Point mutations in a minibinder against a bacterial single-stranded DNA-binding protein

Target, bacterial single-stranded DNA-binding protein: MAIGNMTWNRGDITNDIYYDLIRKEGKPDLPVVRLILMINGLGEVKPVYGLRIVAYGALAELAYGHLQKSSRIGIEGHIQIRDREEAGSFAFEVVANHIEFIRNINYERGNQVVASLRNRNMVQPAPGKEWVSISQITSASMLGARKPIVVE

Starting binder: HMSFREQFRKALERLNKAAKKYLELKRKLREARRRGDDDDDEEKERIRREIEELRRQLQQYFIRMLRILFEHQLEQQ

Predicted starting complex, target first:
């Protein structure tokens, strides 16, 4: 459904992993990460599809810490259109609500990010669990509600 | 009824058509604004409304394309 506009896709990411901070007047800096998810399975379809993924806040920090070239992930998120007025173009982006880590994940580096976020009260474990995964981490849109992102 | 490749091709074709129209309308709106012609106020508003409708259509077409891909990936597991 377009209004709910949720989607789920799996694939391998490229080495185009970009991290930045969004600064807005009167608000704390907001981390953002941008990824390219390769959707392969079509053989005949050209060009090869790279799906632009955006994540915010604690999810962005966790993604940036855990992910590397060719990490395999699943993404649940919603679609937005980002205009590029100077180029006379636009792009689709999926704003991630949830990231599933599947393969080739750097847990050593990622666990350091989990510890850092935990120490800053930016995340909490899923109910009844300890700090074990980020599969229940939600998008930066939940940071606007001032709730910590749950780490699985 | 239709194969995965045919479904995806049709979804992509529909998306590309809407994308071309969207960009054309945005170009027309930029040109009208740059001219500053008062006679164009009603046309500028009409173009703006078309652009908003196309944005909604683009989102729906893109979601459908992604769902076709997702369902295909599930079948390959």
């Amino acid at each position: 459904m377009a209004i709910g506009n949720m989607t789920w896709n799996r694939g391998d990411i490229t080495n185009d992993i970009y991290y930045d901070l969004i600064r807005k007047e009167g608000k704390p800096d907001l981390p953002v990460v941008r990824l390219i998810l390769m959707i392969n399975g079509l053989g005949e379809v050209k060009p090869v599809y790279g799906l632009r993924i955006v994540a915010y806040g604690a999810l962005a920090e966790l993604a940036y810490g855990h992910l590397q070239k060719s990490s395999r992930i699943g993404i649940e998120g919603h679609i937005q259109i980002r205009d590029r007025e100077e180029a006379g173009s636009f792009a689709f982006e999926v704003v991630a609500n949830h990231i599933e880590f599947i393969r080739n994940i750097n847990y050593e580096r990622g666990n350091q990010v989990v510890a850092s976020l935990r120490n800053r009260n930016m995340v909490q474990p899923a109910p009844g669990k300890e700090w074990v995964s980020i599969s229940q981490i939600t998008s930066a849109s939940m940071l606007g509600a001032r709730k910590p992102i749950v780490v699985e | 009824h239709m194969s995965f490749r045919e479904q995806f091709r049709k979804a992509l074709e529909r998306l590309n058509k809407a994308a071309k129209k969207y960009l054309e309308l945005k170009r027309k709106l930029r040109e009208a604004r740059r001219r500053g012609d008062d006679d164009d106020d009603e046309e500028k508003e009409r173009i703006r409304r078309e652009i908003e409708e196309l944005r909604r259509q683009l989102q729906q077409y893109f979601i459908r394309m992604l769902r076709i891909l997702f369902e295909h990936q599930l079948e390959q597991q």

All structures and binding effects described here are computed, not measured.

The first step, L58A, is expected to come out far behind the starting design, which serves as the initial baseline. Leu58, in the binder's second helix, packs against target strand residues Ile81, Phe90 and Phe92. The variant has no reliable bound pose, probably because alanine is too short to cover this hydrophobic patch.

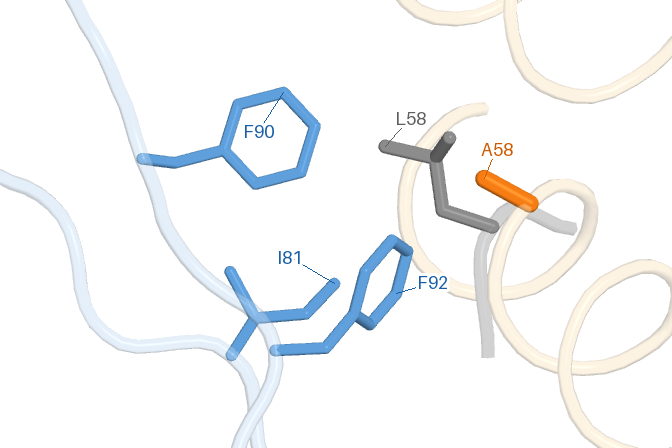
L58A beside target Ile81, Phe90 and Phe92, with the old side chain in gray, the new one in orange and target residues in blue. Throughout, dashed lines are the polar contacts of just the one model drawn; a bond that most other predictions lack is treated as absent in the text.

Against the target, L23W/F70Y makes for a much worse predicted binder. Leu23 in the binder's first helix lies against target Ser89 and Phe90, and Phe70 in the second meets target Trp8. Both replacements add bulk, and the model cannot place the variant with confidence. Either mutation could be responsible.

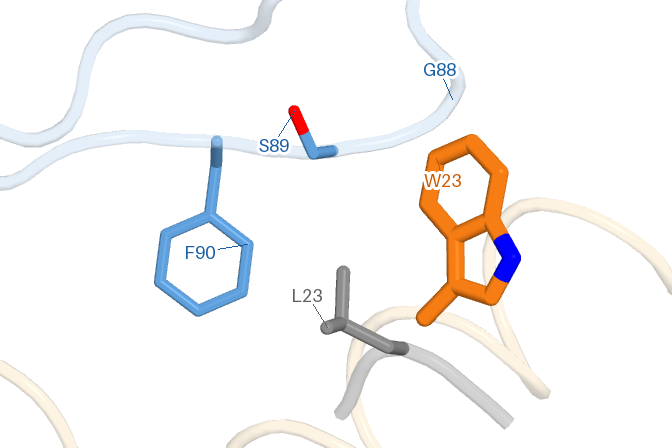
L23W with target Gly88, Ser89 and Phe90.

R30N and the baseline are roughly equivalent in predicted binding. Binder Arg30, in the first helix, only grazes target Glu85 and Gly88, and the shorter asparagine makes no lasting contact. The pose shifts, separating binder Ile63 and Leu66 from target Asn5 and Thr7, respectively. The arginine appears dispensable, but the baseline is unchanged.

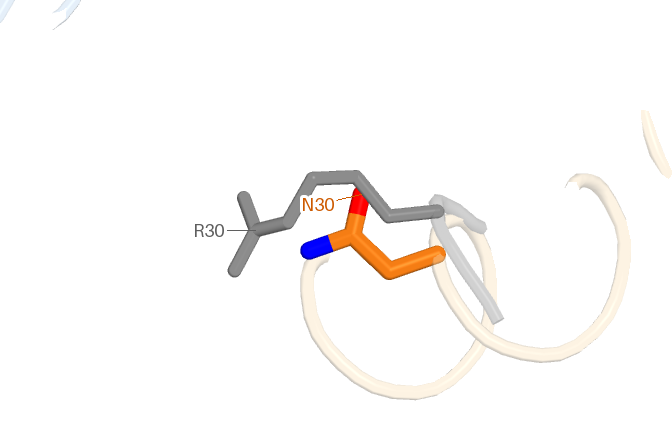
R30N, with the old binder laid onto the new pose and no target residue close enough to draw.

In terms of predicted binding, L15F/F70L is a step backward. The binder adopts a different pose: its first-helix position 15 leaves target Phe92 for Met6 and Ile79, and position 70 leaves target Trp8 for Tyr49. A larger side chain at one site and a smaller one at the other may upset the fit, though their effects cannot be separated.

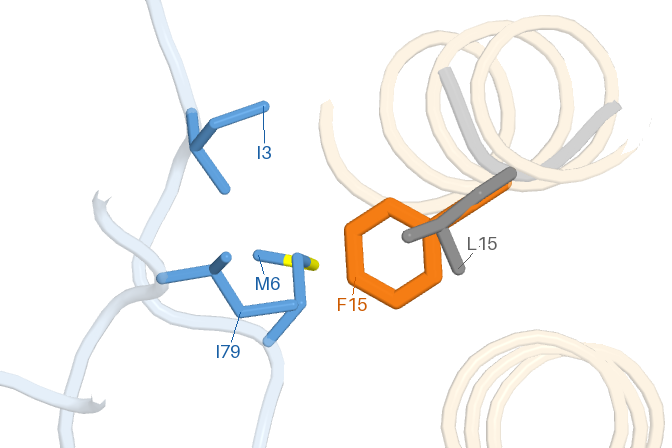
L15F with target Ile3, Met6 and Ile79.

For H72Y, predicted affinity goes up. His72, late in the binder's second helix, merely brushes target Gly41, whereas tyrosine rests on Leu42 in the same target loop. The larger ring plausibly buries more of that leucine's hydrophobic surface. H72Y joins the baseline.

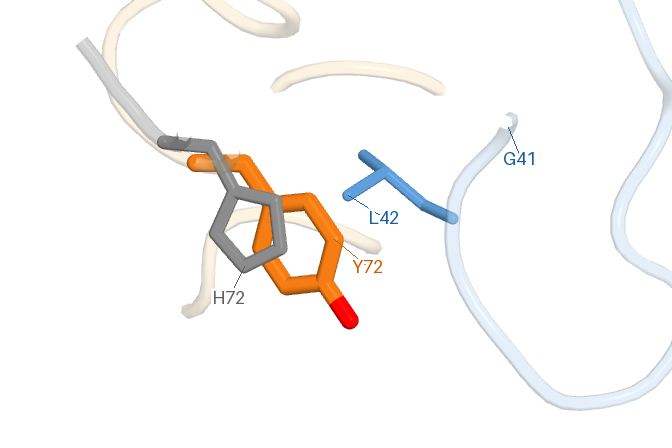
H72Y with target Gly41 and Leu42.

If L15E is tested, it is expected to fall behind the baseline. Binder Leu15 packs against target Phe92, while the glutamate lies against target Thr7 in a different pose. A charged group is probably a poor partner for the aromatic ring.

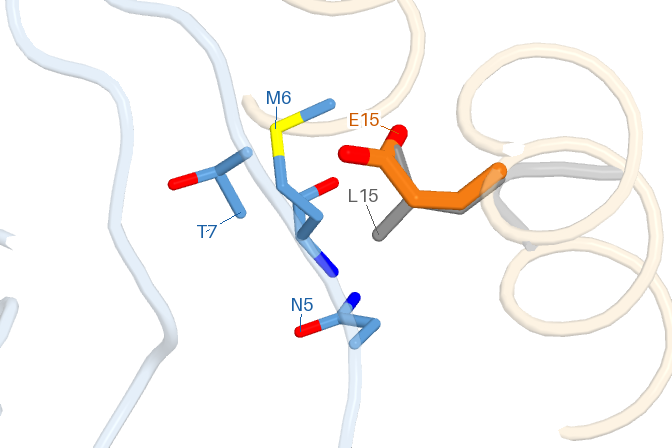
L15E with target Asn5, Met6 and Thr7.

L66R makes for a far worse binder in the model. Leu66, in the binder's second helix, sits against target Thr7 and Leu51 and forms a backbone hydrogen bond with Asn9. With arginine no dependable pose emerges, consistent with the cost of burying a long, charged side chain on a largely nonpolar surface.

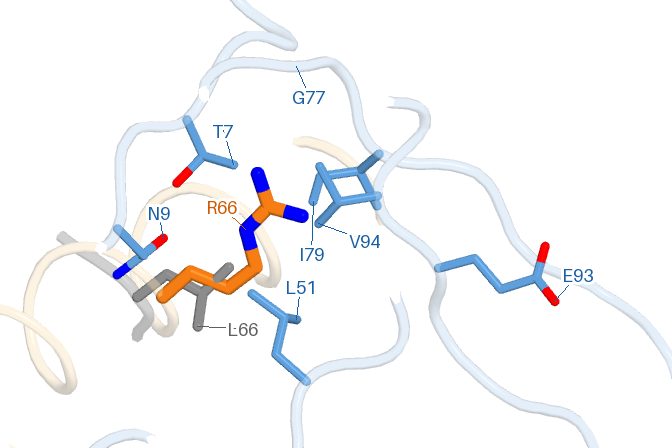
L66R with nearby target residues, including Thr7, Asn9 and Leu51.

Compared with the baseline, L66R/L69F is predicted to bind much more weakly. The added mutation enlarges binder Leu69, which contacts target Ile39 and Leu42 one helical turn further on. Again the pose is unresolved. Since L66R does this alone, the step shows only that phenylalanine does not rescue it.

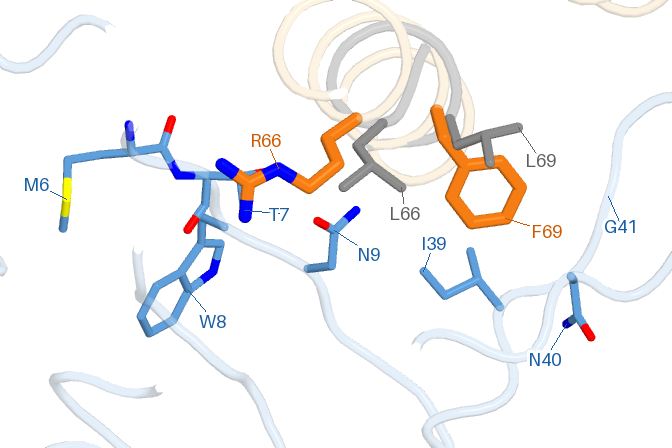
L66R/L69F with nearby target residues, including Thr7, Asn9 and Ile39.

In terms of computed binding, Q73I is a setback. Gln73, near the end of the binder's second helix, hydrogen-bonds to the backbone of target Arg10. Isoleucine cannot make that bond and only skims target Ile39 and Gly41, while binder Leu66 loses its contacts with target Thr7 and Asn9. The polar link may help seat this end of the helix.

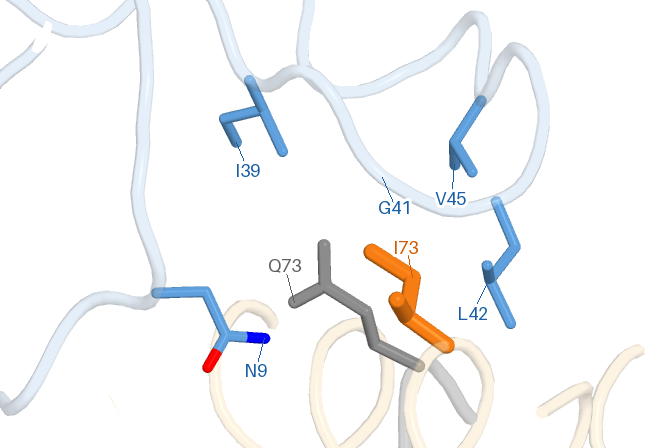
Q73I with nearby target residues, including Ile39 and Gly41.

With Q60T/F62L, predicted affinity goes down. In the binder's second helix, position 60 has no persistent target contact as either residue. Binder Phe62 spans target Tyr49, Leu51, Ile79 and Phe92, but leucine reaches only the last two. New contacts from binder Leu69 and Tyr72 to target Tyr49 and Gly43, respectively, do not compensate. Lost packing could contribute, as could threonine's low helix propensity.

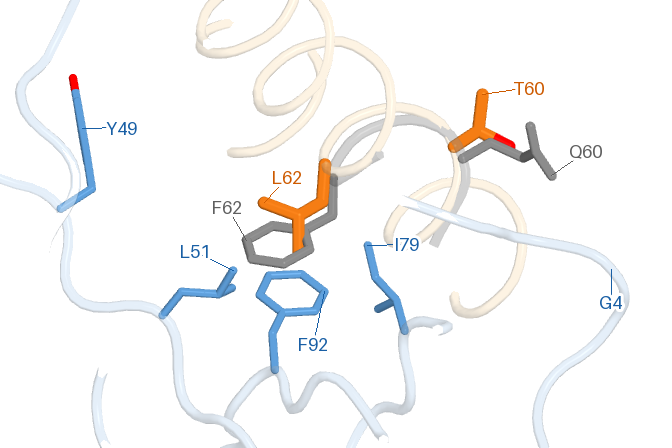
Q60T/F62L with nearby target residues, including Tyr49, Leu51, Ile79 and Phe92.

If K26Y is tested, it is expected to trail the baseline by a wide margin. Lys26, in the binder's first helix, forms salt bridges with target Asp83 and Glu85. Uncharged tyrosine can form neither, and no trustworthy pose is found, suggesting that this acidic pair needs a positive partner here.

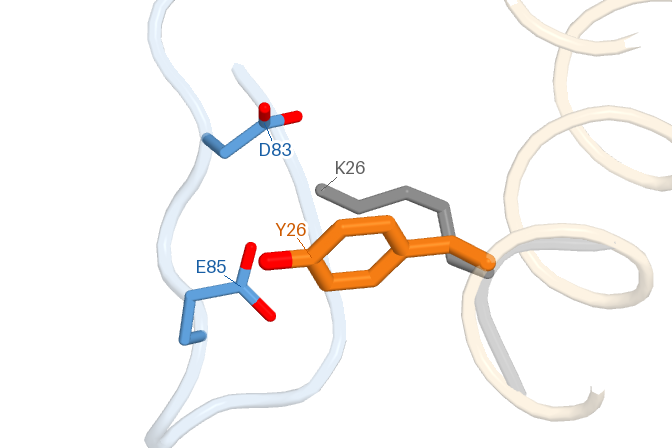
K26Y with target Asp83 and Glu85.

Against the target, Q59I yields a much better predicted binder. Gln59, in the binder's second helix, touches target Ile81, while isoleucine contacts both Ile79 and Ile81. Replacing a polar amide with a branched hydrocarbon likely suits these nonpolar strand residues. Binder Leu69 also gains target Tyr49, and binder Gln73 now hydrogen-bonds to the backbone of target Asn40. The bond from binder Leu66 to target Asn9 and the packing of binder Phe70 on target Trp8 are lost. The baseline now carries Q59I/H72Y.

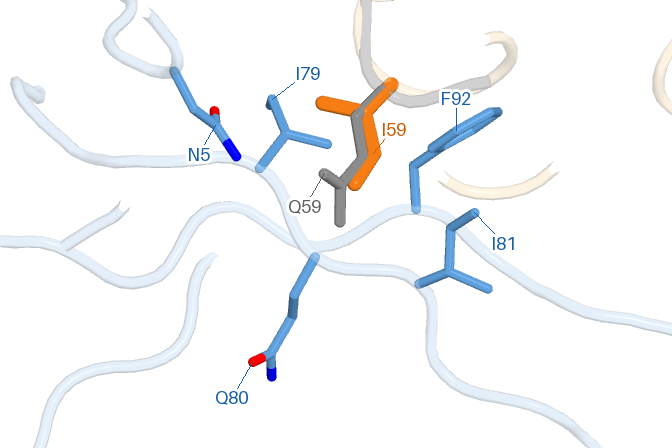
Q59I with nearby target residues, including Ile79 and Ile81.

L15I/R55K is about equivalent to the baseline in modelled binding and is not kept. Binder Ile15 preserves the contact with target Phe92. In the binder's second helix, Lys55 still lies against target Ile81, but lacks the arginine's hydrogen bond to that residue's backbone and its salt bridge with target Asp83. The recently gained contacts with target Tyr49 and Asn40 also disappear. The contacts do not explain why these losses cost so little.

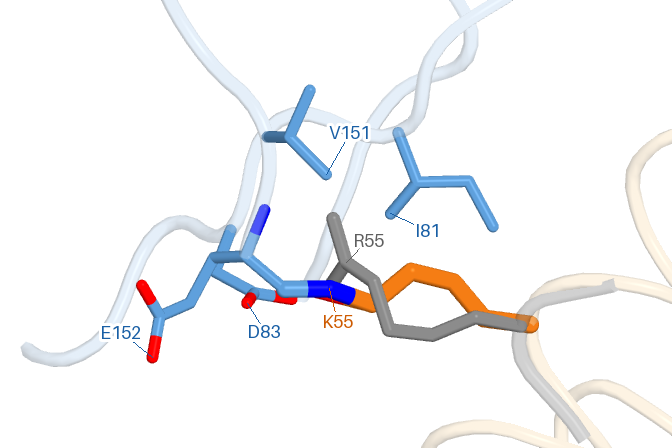
R55K with nearby target residues, including Ile81 and Asp83.

In terms of predicted binding, Y22K/Q73D loses ground. Tyr22, in the binder's first helix, hydrogen-bonds to target Asp83 and packs against Phe90. Lysine gives up that packing and forms a salt bridge with Asp83, while binder Arg55 loses its own. Binder Asp73 only grazes target Asn40, without the glutamine's hydrogen bond. Binder Phe70 regains target Trp8, but this is not enough, and neither mutation can be singled out.

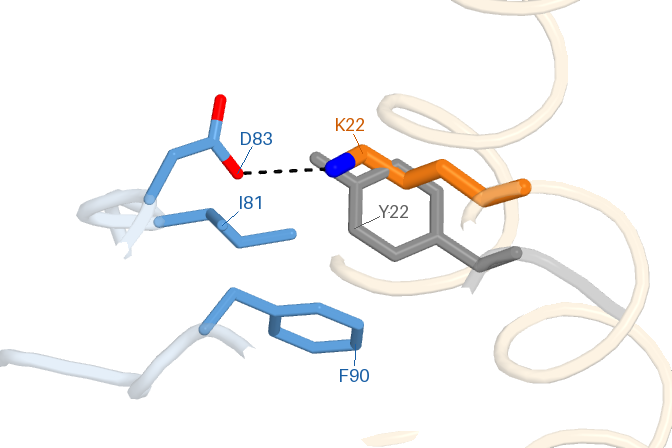
Y22K with target Ile81, Asp83 and Phe90.

For F62L alone, predicted affinity is essentially flat, and the baseline stands. The binder's leucine keeps target Ile79 and Phe92 and gives up Leu51, so an aromatic ring seems unnecessary in this background. This does not establish that Q60T caused the earlier decline, because the baseline has since acquired Q59I.

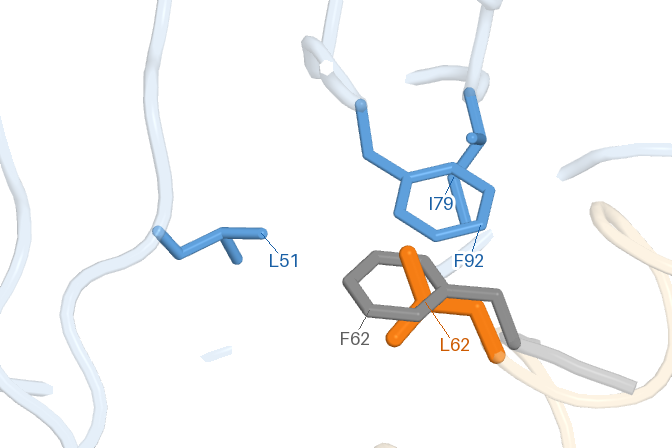
F62L with target Leu51, Ile79 and Phe92.

If L12K/F70W is tested, it is expected to come out ahead of the baseline. Position 12, in the binder's first helix, makes no sustained target contact before or after. Binder Phe70 only brushes target Trp8 and Arg10, whereas tryptophan packs along Trp8, Asn9 and Arg10. Binder Tyr72 adds a hydrogen bond to the backbone of target Gly43, and binder Leu69 loses target Ile39. The broad indole ring is a plausible source of the gain, although neither mutation is tested alone. Both enter the baseline.

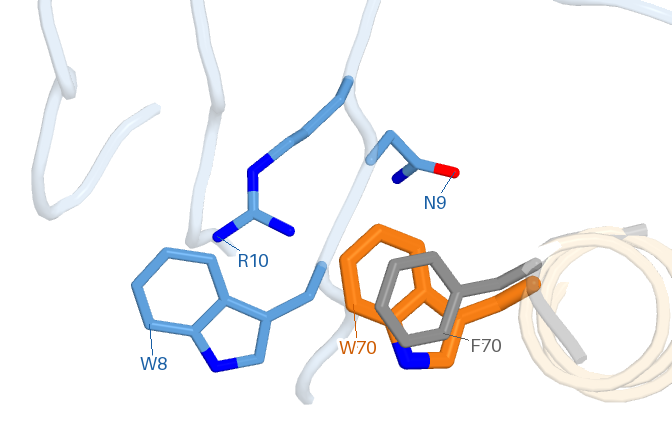
F70W with target Trp8, Asn9 and Arg10.

L58Y makes for a far worse predicted binder. The binder's tyrosine contacts the same target residues as leucine: Ile81, Phe90 and Phe92. Elsewhere, target Tyr49 exchanges binder Phe8 and Leu69 for Phe62 and Met65, binder Leu69 also leaves target Gly41, and binder Arg5 gains a salt bridge with target Glu44. These changes do not readily explain so large a drop. Together with L58A, the result suggests a site closely matched to leucine's size and nonpolar character.

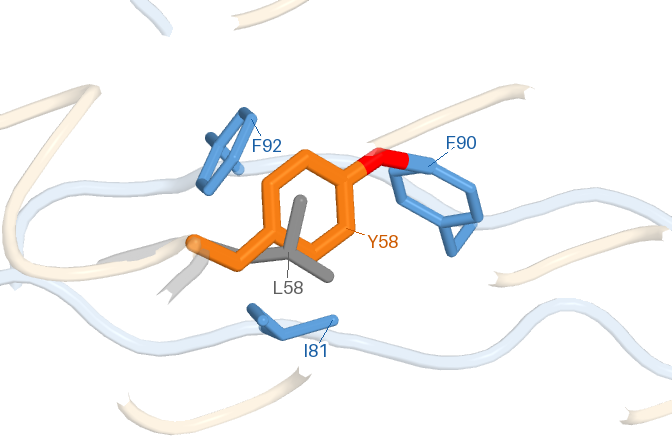
L58Y with target Ile81, Phe90 and Phe92.

The best design carries L12K/Q59I/F70W/H72Y. It has a confidently modelled interface and is predicted to bind far better than the starting design.

Final binder: HMSFREQFRKAKERLNKAAKKYLELKRKLREARRRGDDDDDEEKERIRREIEELRRQLIQYFIRMLRILWEYQLEQQ

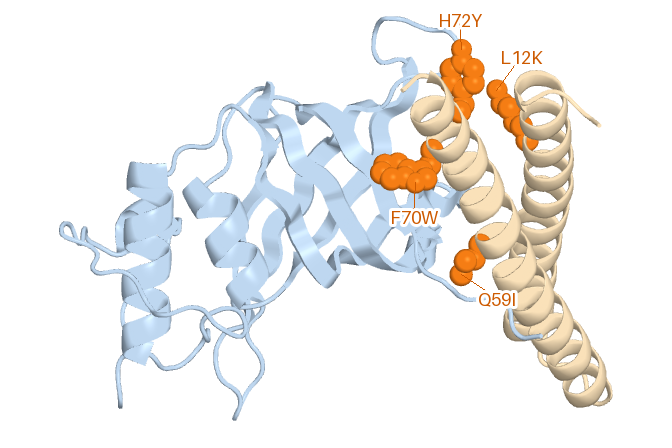
The final complex, with the target in pale blue, the binder in pale orange and side chains that differ from the start as orange spheres.

The predictions favor a hydrophobic core over the target's strands. Binder Leu58 and Ile59 cover the patch formed by target Ile79, Ile81, Phe90 and Phe92, and binder Leu66 covers target Thr7 and Leu51. Binder position 15 suits an aliphatic side chain, and position 62 accepts phenylalanine or, alongside Ile59, leucine. Toward the end of the second helix, large aromatics are favored: tyrosine at 72 against target Leu42 and, with less certainty, tryptophan at 70 along target Trp8 to Arg10. Binder Lys26 supplies positive charge to target Asp83 and Glu85, binder Tyr22 links target Asp83 and Phe90, and glutamine outperforms isoleucine at binder position 73.

On the binder, the predictions argue against shrinking or enlarging Leu58, placing glutamate at 15 or arginine at 66, and replacing the charge at 26 with an aromatic ring.